The target was a DUF2267 domain-containing protein from Brevundimonas, and the sequence modelled may be only one domain of it. The binder was a minibinder of 71 residues built from three helices, with a short tail after the last. Every structure described here was computed, and so was every verdict on binding; nothing was measured, and whether any of these designs really binds is unknown.

Target sequence: MSPQTQPTLTFDTLIARAAEAVDLTPGQVRAALTGALGLLDKHADRGPLADLYAALPGAEHAAGSPEARPRGGGLFGGLMKSAGGVSGAAIADAMGALDGMKRIGVDKDDLKRLLPVAREQVTQATGQDLLGDVIRTVPGVGPMLGG
Starting binder sequence: LREIYEDFERKLRNATSSDEAFDAALEFFRRVAKELAKRKKNGDDDDDDDEIEEYVATAFAAFIAALFFPN

Modelled complex:
Amino acid sequence: MSPQTQPTLTFDTLIARAAEAVDLTPGQVRAALTGALGLLDKHADRGPLADLYAALPGAEHAAGSPEARPRGGGLFGGLMKSAGGVSGAAIADAMGALDGMKRIGVDKDDLKRLLPVAREQVTQATGQDLLGDVIRTVPGVGPMLGG
Amino acid sequence: LREIYEDFERKLRNATSSDEAFDAALEFFRRVAKELAKRKKNGDDDDDDDEIEEYVATAFAAFIAALFFPN
């Protein structure tokens, strides 16, 4: 129908390229990017997310998958839920995601290498910083980066 | 609770790298989680909710920014 919408990068090829670039396994990268997309899908605006998903086939499915949810921290999650509603959920999301990544061998340093690389690869493939646009819609991030 | 946020803000302002900003956000999360659990256990979940939400939103934003934007 529209050849101009045919992607040159898919979620699967992004995983392969990023894994090679940062010396992680494809499984580790898939888990990290899937978890990151899950957080963004929950916290970012729908407009920029839709643009990202259209440019990166497979990403929307990954973001909605069970694997996008934090795997660990059942007791930790229970404590956070008892601590309070929206604030507790945000804290639980962030710390649960990191615990899940650590269990598969992906620490914070790995994530800090991986996530900017993924962002840059999306930019190179599409000509737009679509992932950065999504991230800036997370409440508070835009002003923080603009400063 | 304000002491916890003021300490976080100072660490964030003085951060020389995204690693320091990220660590400050995680420390803040841990301290706030402990405080909220104490308040919930004591049955004291009062008028501070709006203030806590603002503080957590700021720290979450720092967490996200530090992960995707080096330095």

The site lay mostly on target helices and was largely nonpolar. Leu39, Leu79, Met80, Ala83, Ile91, Ala94, Met95 and Leu98 formed one stretch, with Gly84 and Gly88 leaving open surface between side chains. Leu115, Leu131, Ile135, Val138, Val141 and Met144 formed another. Lys108, Lys112 and Arg119 added positive charge at the edge. The starting binder met this surface with helices 2 and 3: Phe22, Phe29, Val56, Phe60, Phe63 and Phe68 supplied nonpolar contacts, while binder Asp19 and Asp23 formed salt bridges with target Lys112 and Lys108.

Trial 1 made the mutations Ala33→Ser/Val56→Phe, and the pair ranked better than the starting sequence. On helix 3, Val56 had touched target Ser87 and Ile91; Phe56 kept both and also reached Met80, Ala83, Gly84 and Gly88. Ser33, on helix 2, made only light contact. The broader nonpolar surface of phenylalanine probably suited this patch, though the two changes were not separated. Both were carried forward into the parent sequence.

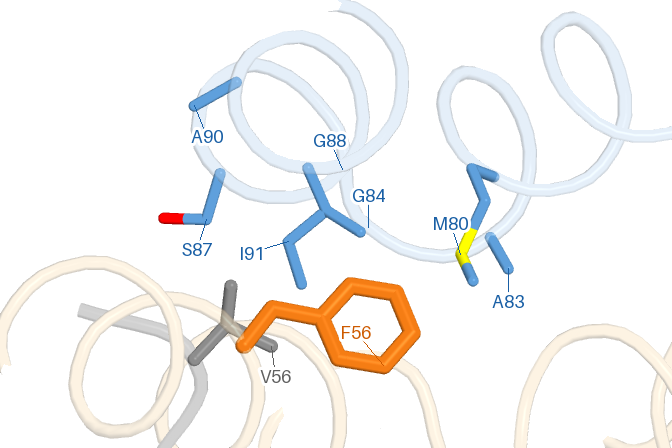
Val56→Phe, with the old side chain in gray, the new one in orange and target residues including Met80, Gly84, Ser87 and Ile91 in blue. Each close-up shows one of several predicted models, with close polar atoms joined by dashes; only those that persist from model to model count as bonds in the text.

Trial 2 tested Ile52→Val/Phe68→Leu, both on helix 3, and was predicted to bind worse than the parent sequence. Ile52 had rested against target Ala83. Phe68 had sat among Leu115, Leu131 and Ile135, with its backbone hydrogen-bonded to Arg119. The model gave no reliable placement for either new residue, so the new contacts cannot be read. Leucine is nonpolar too but lacks the aromatic ring, which may have mattered at 68. The parent sequence stood.

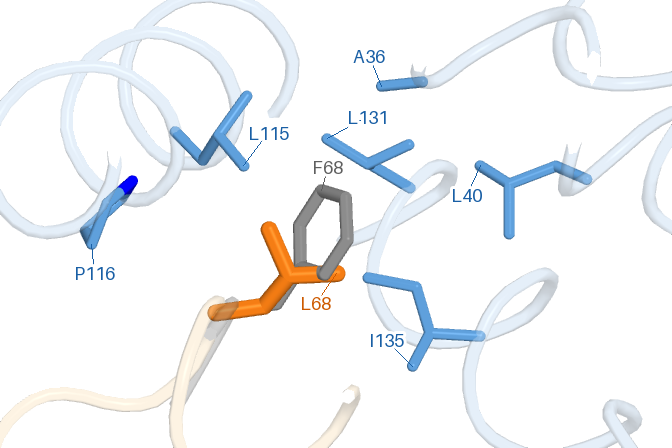
Phe68→Leu, drawn with target residues including Leu115, Leu131 and Ile135.

Trial 3 combined Phe29→Glu/Ala65→Leu, and computed binding went down sharply. Phe29, on helix 2, had been in contact with target Ile91 and Met95; Ala65, on helix 3, had touched Leu145. Neither replacement was placed with confidence. A negative charge is a poor match for isoleucine and methionine, a likely part of the loss, but the enlarged residue 65 could have contributed as well. Neither mutation was kept.

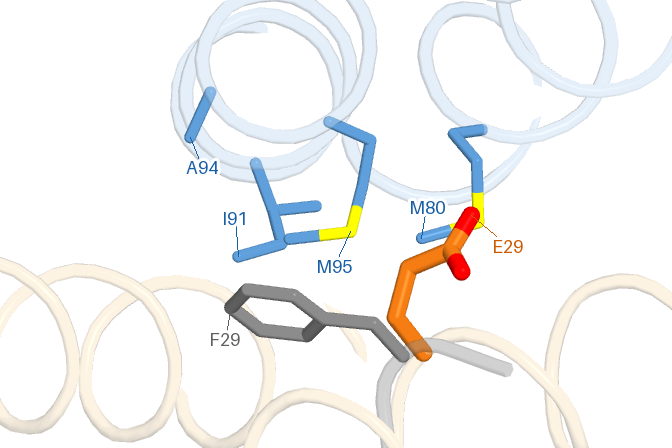
Phe29→Glu, drawn with target Met80, Ile91, Ala94 and Met95.

Trial 4 brought in Phe29→Gln/Phe60→Gln, another large predicted loss. Phe29 had its contacts with target Ile91 and Met95, and Phe60, on helix 3, had touched His43, Ala90, Ala94 and Val138. With glutamine at both positions the model offered no dependable pose. Glutamine is uncharged but still polar, so the likely problem was polar groups facing nonpolar side chains. Which position cost more cannot be said, and the parent sequence was unchanged.

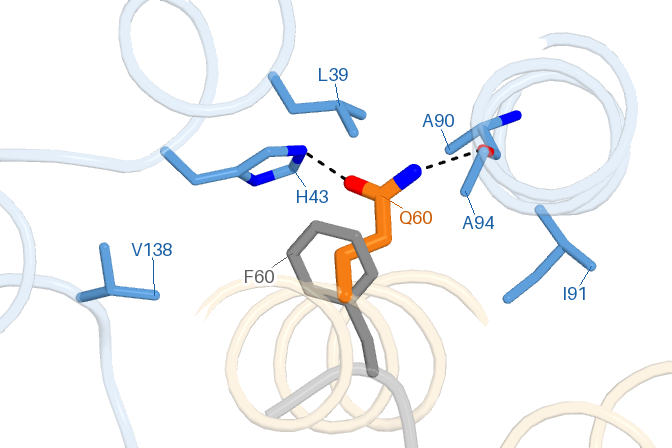
Phe60→Gln, drawn with target residues including Leu39, His43, Ala94 and Val138.

Trial 5 introduced Ala37→Val/Ala57→Thr and scored above the parent sequence. Ala57, on helix 3, had only grazed target Ser87 and Pro139; Thr57 hydrogen-bonded to Ser87 and sat firmly against Pro139. On helix 2, Ala37 had touched Phe76, whereas Val37 made light contact with Leu79 instead. Threonine carries both a hydroxyl and a methyl group, which plausibly suited a serine beside a proline. Both mutations joined the parent sequence.

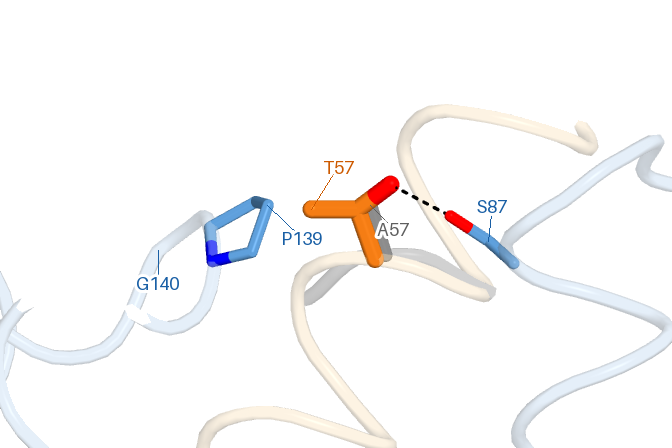
Ala57→Thr, drawn with target Ser87, Pro139 and Gly140.

Trial 6 paired Lys41→Arg/Ile64→Leu, and it too ranked better. Residue 41, on helix 2, had no steady target contact as either lysine or arginine, and its positive charge was preserved. On helix 3, Ile64 had touched target Ile135 and Val141, while Leu64 touched Val138. That is an exchange of one nonpolar contact set for another, not an obvious improvement, so the contacts do not explain the gain. Arg41 and Leu64 were carried forward.

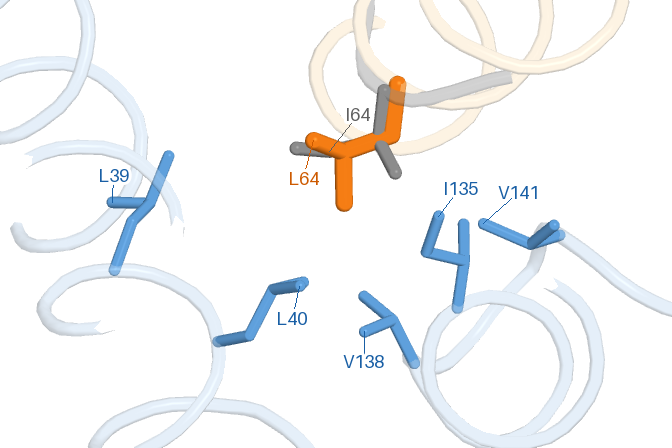
Ile64→Leu, drawn with target residues including Ile135, Val138 and Val141.

Trial 7 made Ala21→Arg/Leu36→Tyr/Glu53→Arg and scored far below the parent sequence. Residue 21, on helix 2, touched nothing steadily before or after. Leu36, also on helix 2, had contacted target Met80 and Ala83; Tyr36 contacted Leu79 and Ala83. Arg53, on helix 3, stayed against Gly84 as Glu53 had, while neighboring Phe56 lost Ala83. These modest shifts do not account for so large a loss, and none of the three mutations was kept.

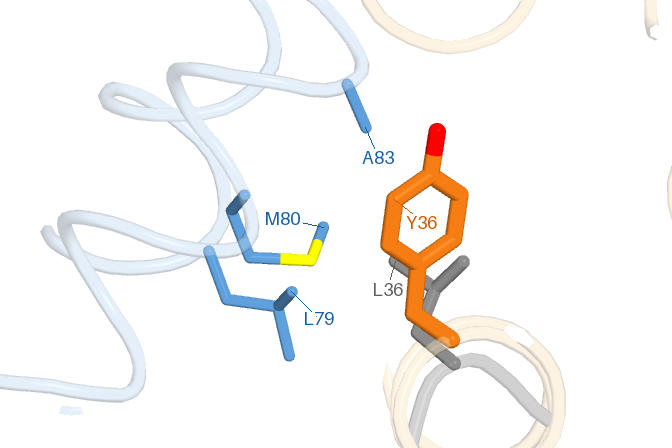
Leu36→Tyr, drawn with target Leu79, Met80 and Ala83.

Trial 8 joined Phe29→Met/Ala65→Ile and was predicted to bind far worse. Met29 held the same target residues as Phe29, Ile91 and Met95. Ile65 gained Val141 and Met144 while keeping Leu145. Elsewhere, binder Asp23 lost a salt bridge with target Lys112, and Val32 lost Met80. Losing an attraction between opposite charges may have contributed, but the contacts at the mutated positions gave no warning of the result. The parent sequence carried on unaltered.

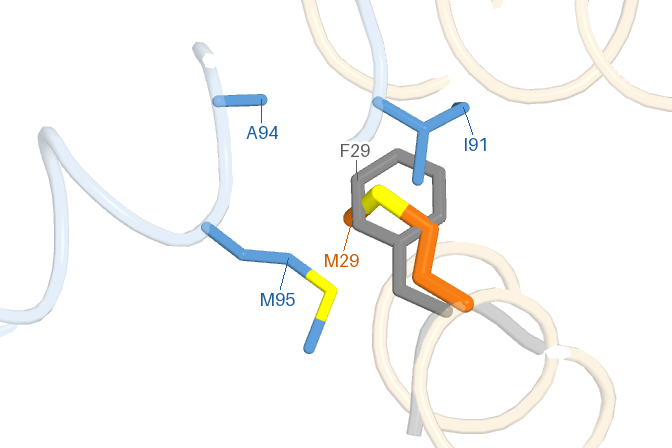
Phe29→Met, drawn with target Ile91, Ala94 and Met95.

Trial 9 changed two helix 3 residues, Ala61→Leu/Phe68→Asn, with a large predicted loss. Ala61 had fitted against target Gly140, Val141 and Met144, and Phe68 had occupied the surface of Leu115, Leu131 and Ile135. Neither new side chain received a trustworthy position. Asparagine is small and polar, probably a poor substitute for phenylalanine among leucines and isoleucine; the bulkier residue 61 remains a second possible cause. Both mutations were dropped.

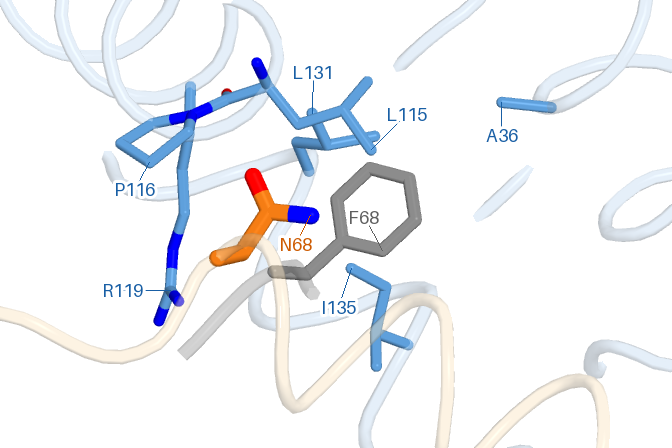
Phe68→Asn, drawn with target residues including Leu115, Arg119, Leu131 and Ile135.

Trial 10 put in Val32→Glu/Glu53→Ile, and computed binding fell a long way. On helix 2, Val32 had touched target Met80; Glu32 had no steady partner. On helix 3, Ile53 remained against Gly84, just as Glu53 had. The visible loss was therefore at 32, where a charged side chain likely suited the nonpolar methionine poorly. Since the mutations were made together, Ile53 is not cleared. The parent sequence was retained.

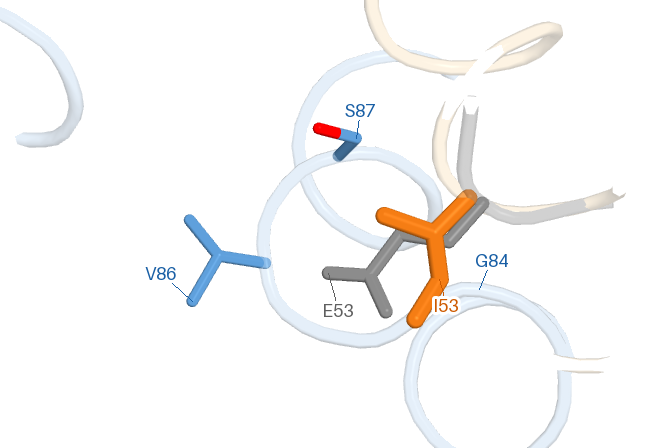
Glu53→Ile, drawn with target Gly84, Val86 and Ser87.

Trial 11 took Ile52→Glu/Phe60→Asp, both on helix 3, and ranked far worse. Ile52 had rested on target Ala83, while Phe60 had touched Leu39, His43, Ala90, Ala94 and Val138. The model settled on no convincing pose for the two acids. Both exchanges replaced nonpolar surface with negative charge, a probable mismatch with these mostly nonpolar neighbors. The shares of the loss could not be divided, and neither acid was kept.

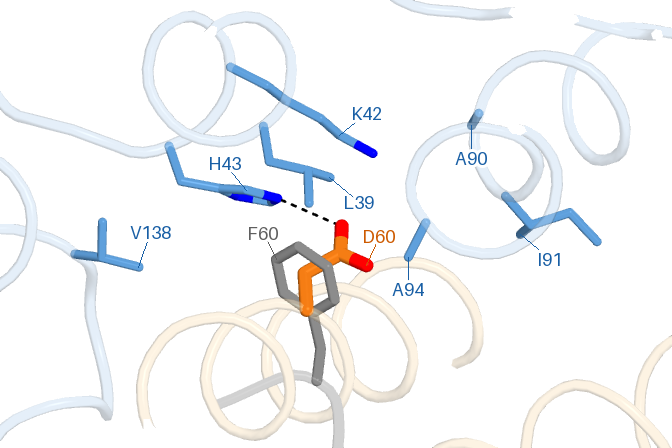
Phe60→Asp, drawn with target residues including Leu39, His43, Ala94 and Val138.

Trial 12 tried Val32→Tyr/Ala62→Leu, and the result was a large predicted loss. Tyr32 lost the contact Val32 had made with target Met80. On helix 3, Leu62 still touched Met144, as Ala62 had. The damage extended to unmutated Phe56, which gave up Met80, Ala83 and Gly84. One or both larger side chains may have disturbed the fit, although the pair does not show which. The parent sequence stayed in place.

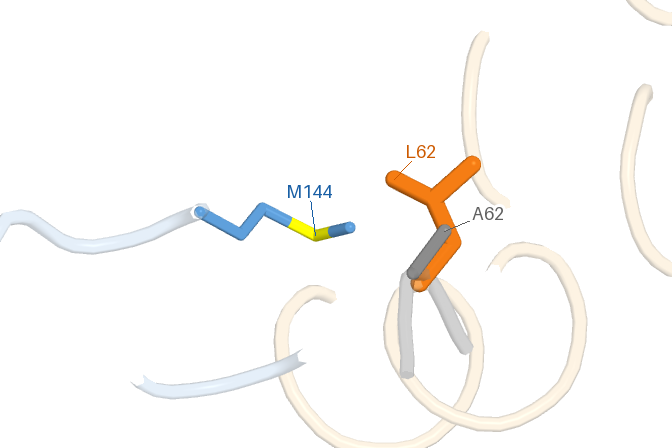
Ala62→Leu, drawn with target Met144.

Trial 13 tested Leu12→Phe/Leu36→Met and was predicted to bind worse. Phe12, on helix 1, made firmer contact with target Met144 than Leu12 had. Met36 kept Met80 and Ala83 and added Leu79. Against those gains, Val32 lost Met80. More contact at both mutated positions did not bring a better score, and the contacts leave the reason open. Leu12 and Leu36 remained.

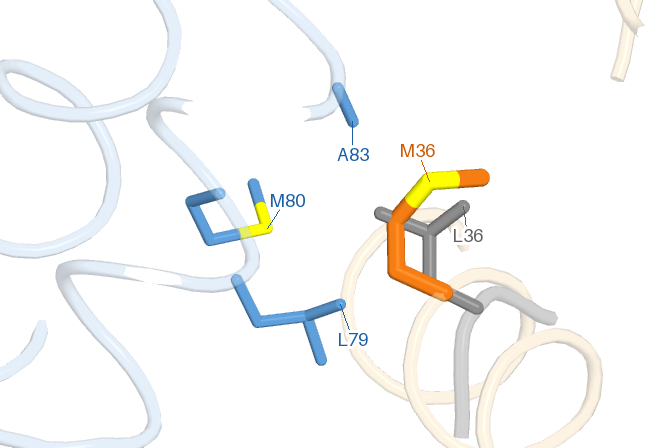
Leu36→Met, drawn with target Leu79, Met80 and Ala83.

Trial 14 combined Phe29→Met/Leu36→Tyr/Ala65→Ile and scored far below the parent sequence. Met29 touched target Ile91 and Ala94, but no longer Met95. Tyr36 kept Met80 and Ala83, added Gly84, and its side chain hydrogen-bonded to the backbone of Ala83. Ile65 again had Val141, Met144 and Leu145. Yet binder Asp23 lost its salt bridge with Lys112, and Asp19 came near target Asp109, where like charges would be expected to repel. The trio was set aside.

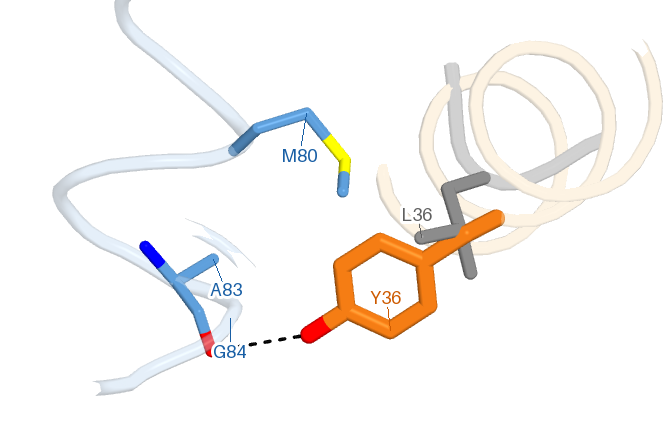
Leu36→Tyr, with the old binder laid onto the new pose and target Met80, Ala83 and Gly84 drawn.

Trial 15 made Leu1→Met/Phe29→Met/Glu53→Arg, and the combination ranked better than the parent sequence. Met29 held target Ile91 and Met95 and also touched Ala94. Arg53 stayed against Gly84, and its backbone hydrogen-bonded to Ser87, while Thr57 gave up its own hydrogen bond to Ser87. Residue 1, in a loop, touched nothing steadily. Methionine is nonpolar and flexible, which may be why it could stand in for phenylalanine at 29. All three mutations entered the parent sequence, though their separate effects are unknown.

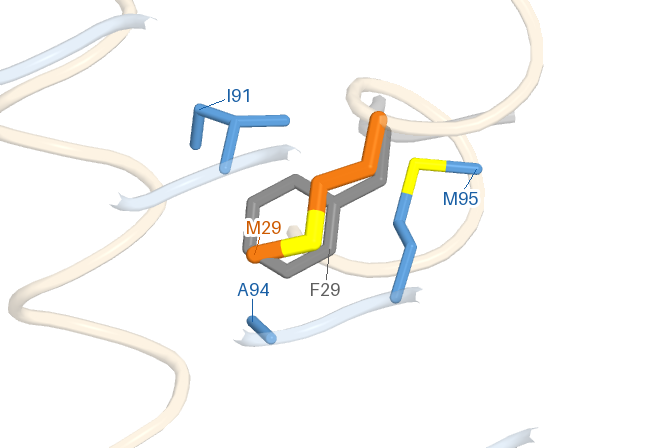
Phe29→Met, drawn with target Ile91, Ala94 and Met95.

Trial 16 exchanged Phe56→Leu/Leu67→Tyr on helix 3, and computed binding dropped heavily. Leu56 kept target Gly84, Ser87 and Ile91 but lost Met80 and Gly88, in keeping with its smaller nonpolar surface. Tyr67 kept Leu111 and Leu115, lost Lys112 and gained Leu98. Thr57 regained its hydrogen bond to Ser87, without rescuing the score. The loss cannot be assigned to one mutation. Phe56 and Leu67 stayed.

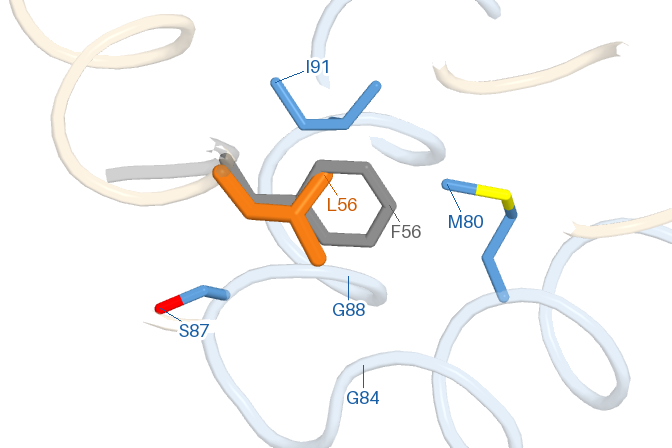
Phe56→Leu, drawn with target Met80, Gly84, Ser87, Gly88 and Ile91.

Trial 17 tested Glu9→Arg/Ala65→Ile and was predicted to bind far worse. Residue 9, on helix 1, had no steady target contact in either form. Ala65 had lightly touched target Val141, Met144 and Leu145, and Ile65 pressed more firmly on all three. Extra nonpolar contact clearly did not guarantee a better score; perhaps the position has little room for a larger side chain. The charge reversal at 9 could also have contributed, and neither mutation was adopted.

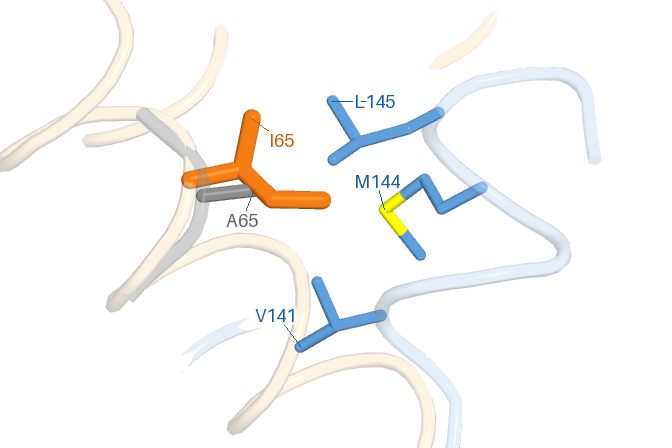
Ala65→Ile, drawn with target Val141, Met144 and Leu145.

Trial 18 made Arg30→Asn/Phe68→Asn, again with a large predicted loss. Arg30, on helix 2, had made only slight contact with target Met95, whereas Phe68 had been well engaged with Leu115, Leu131 and Ile135. Neither asparagine was placed reliably. Replacing an aromatic, nonpolar side chain with a small polar one at 68 is the likelier cause, but the pairing leaves some doubt. The parent sequence from trial 15 was therefore the overall best. It carried Leu1→Met, Phe29→Met, Ala33→Ser, Ala37→Val, Lys41→Arg, Glu53→Arg, Val56→Phe, Ala57→Thr and Ile64→Leu, and was predicted to bind far better than the starting sequence.

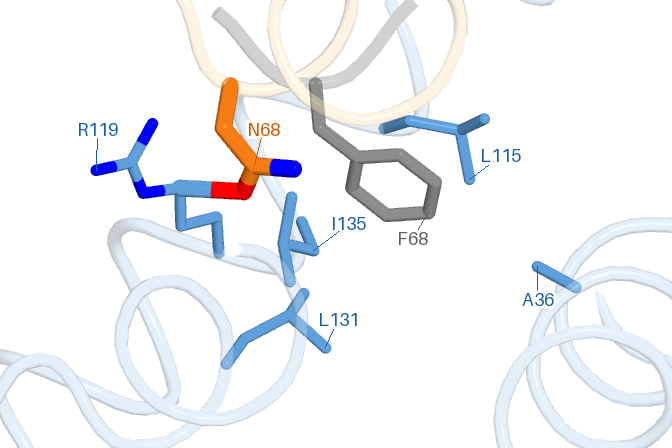
Phe68→Asn, drawn with target Ala36, Leu115, Arg119, Leu131 and Ile135.

Final binder sequence: MREIYEDFERKLRNATSSDEAFDAALEFMRRVSKELVKRKRNGDDDDDDDEIREYFTTAFAAFLAALFFPN

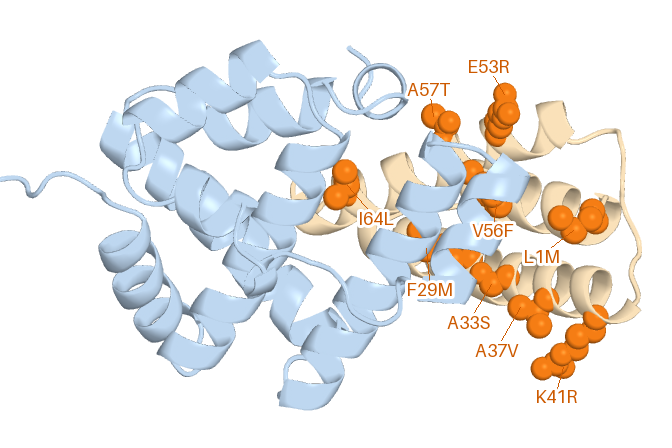
The whole final complex, with the target in pale blue, the binder in pale orange and the side chains that differ from the start as orange spheres.

Taken together, the predictions favor a binder that covers this target's nonpolar helices with well-placed nonpolar side chains. On helix 3, they favor phenylalanine at 56, over target Met80, Gly84, Ser87, Gly88 and Ile91; at 60, near His43, Ala94 and Val138; and at 68, among Leu115, Leu131 and Ile135. Every replacement tried at 60 or 68 came with a loss, always alongside another mutation. Position 29 needs a nonpolar side chain: methionine featured in the final gain, while the glutamate and glutamine pairs fared far worse.

Ala65 is best left small, since each pairing or trio that enlarged it lost heavily. Ala61 and Ala62 may need the same restraint, on the thinner evidence of one trial each. Leucine at 36 and valine at 32 also look worth keeping. At the edges, modest polarity appears acceptable: Ser33 and Thr57 both came in with gains. Arg53 appeared in one losing trio and one winning trio, so it seems tolerated rather than proven helpful. Binder Asp19 and Asp23 face target Lys112 and Lys108 with suitable opposite charge, although neither was mutated. The main things to avoid are charged or polar side chains against the nonpolar stretches, and added bulk where an alanine already fits, even when the model shows that bulk making more contact.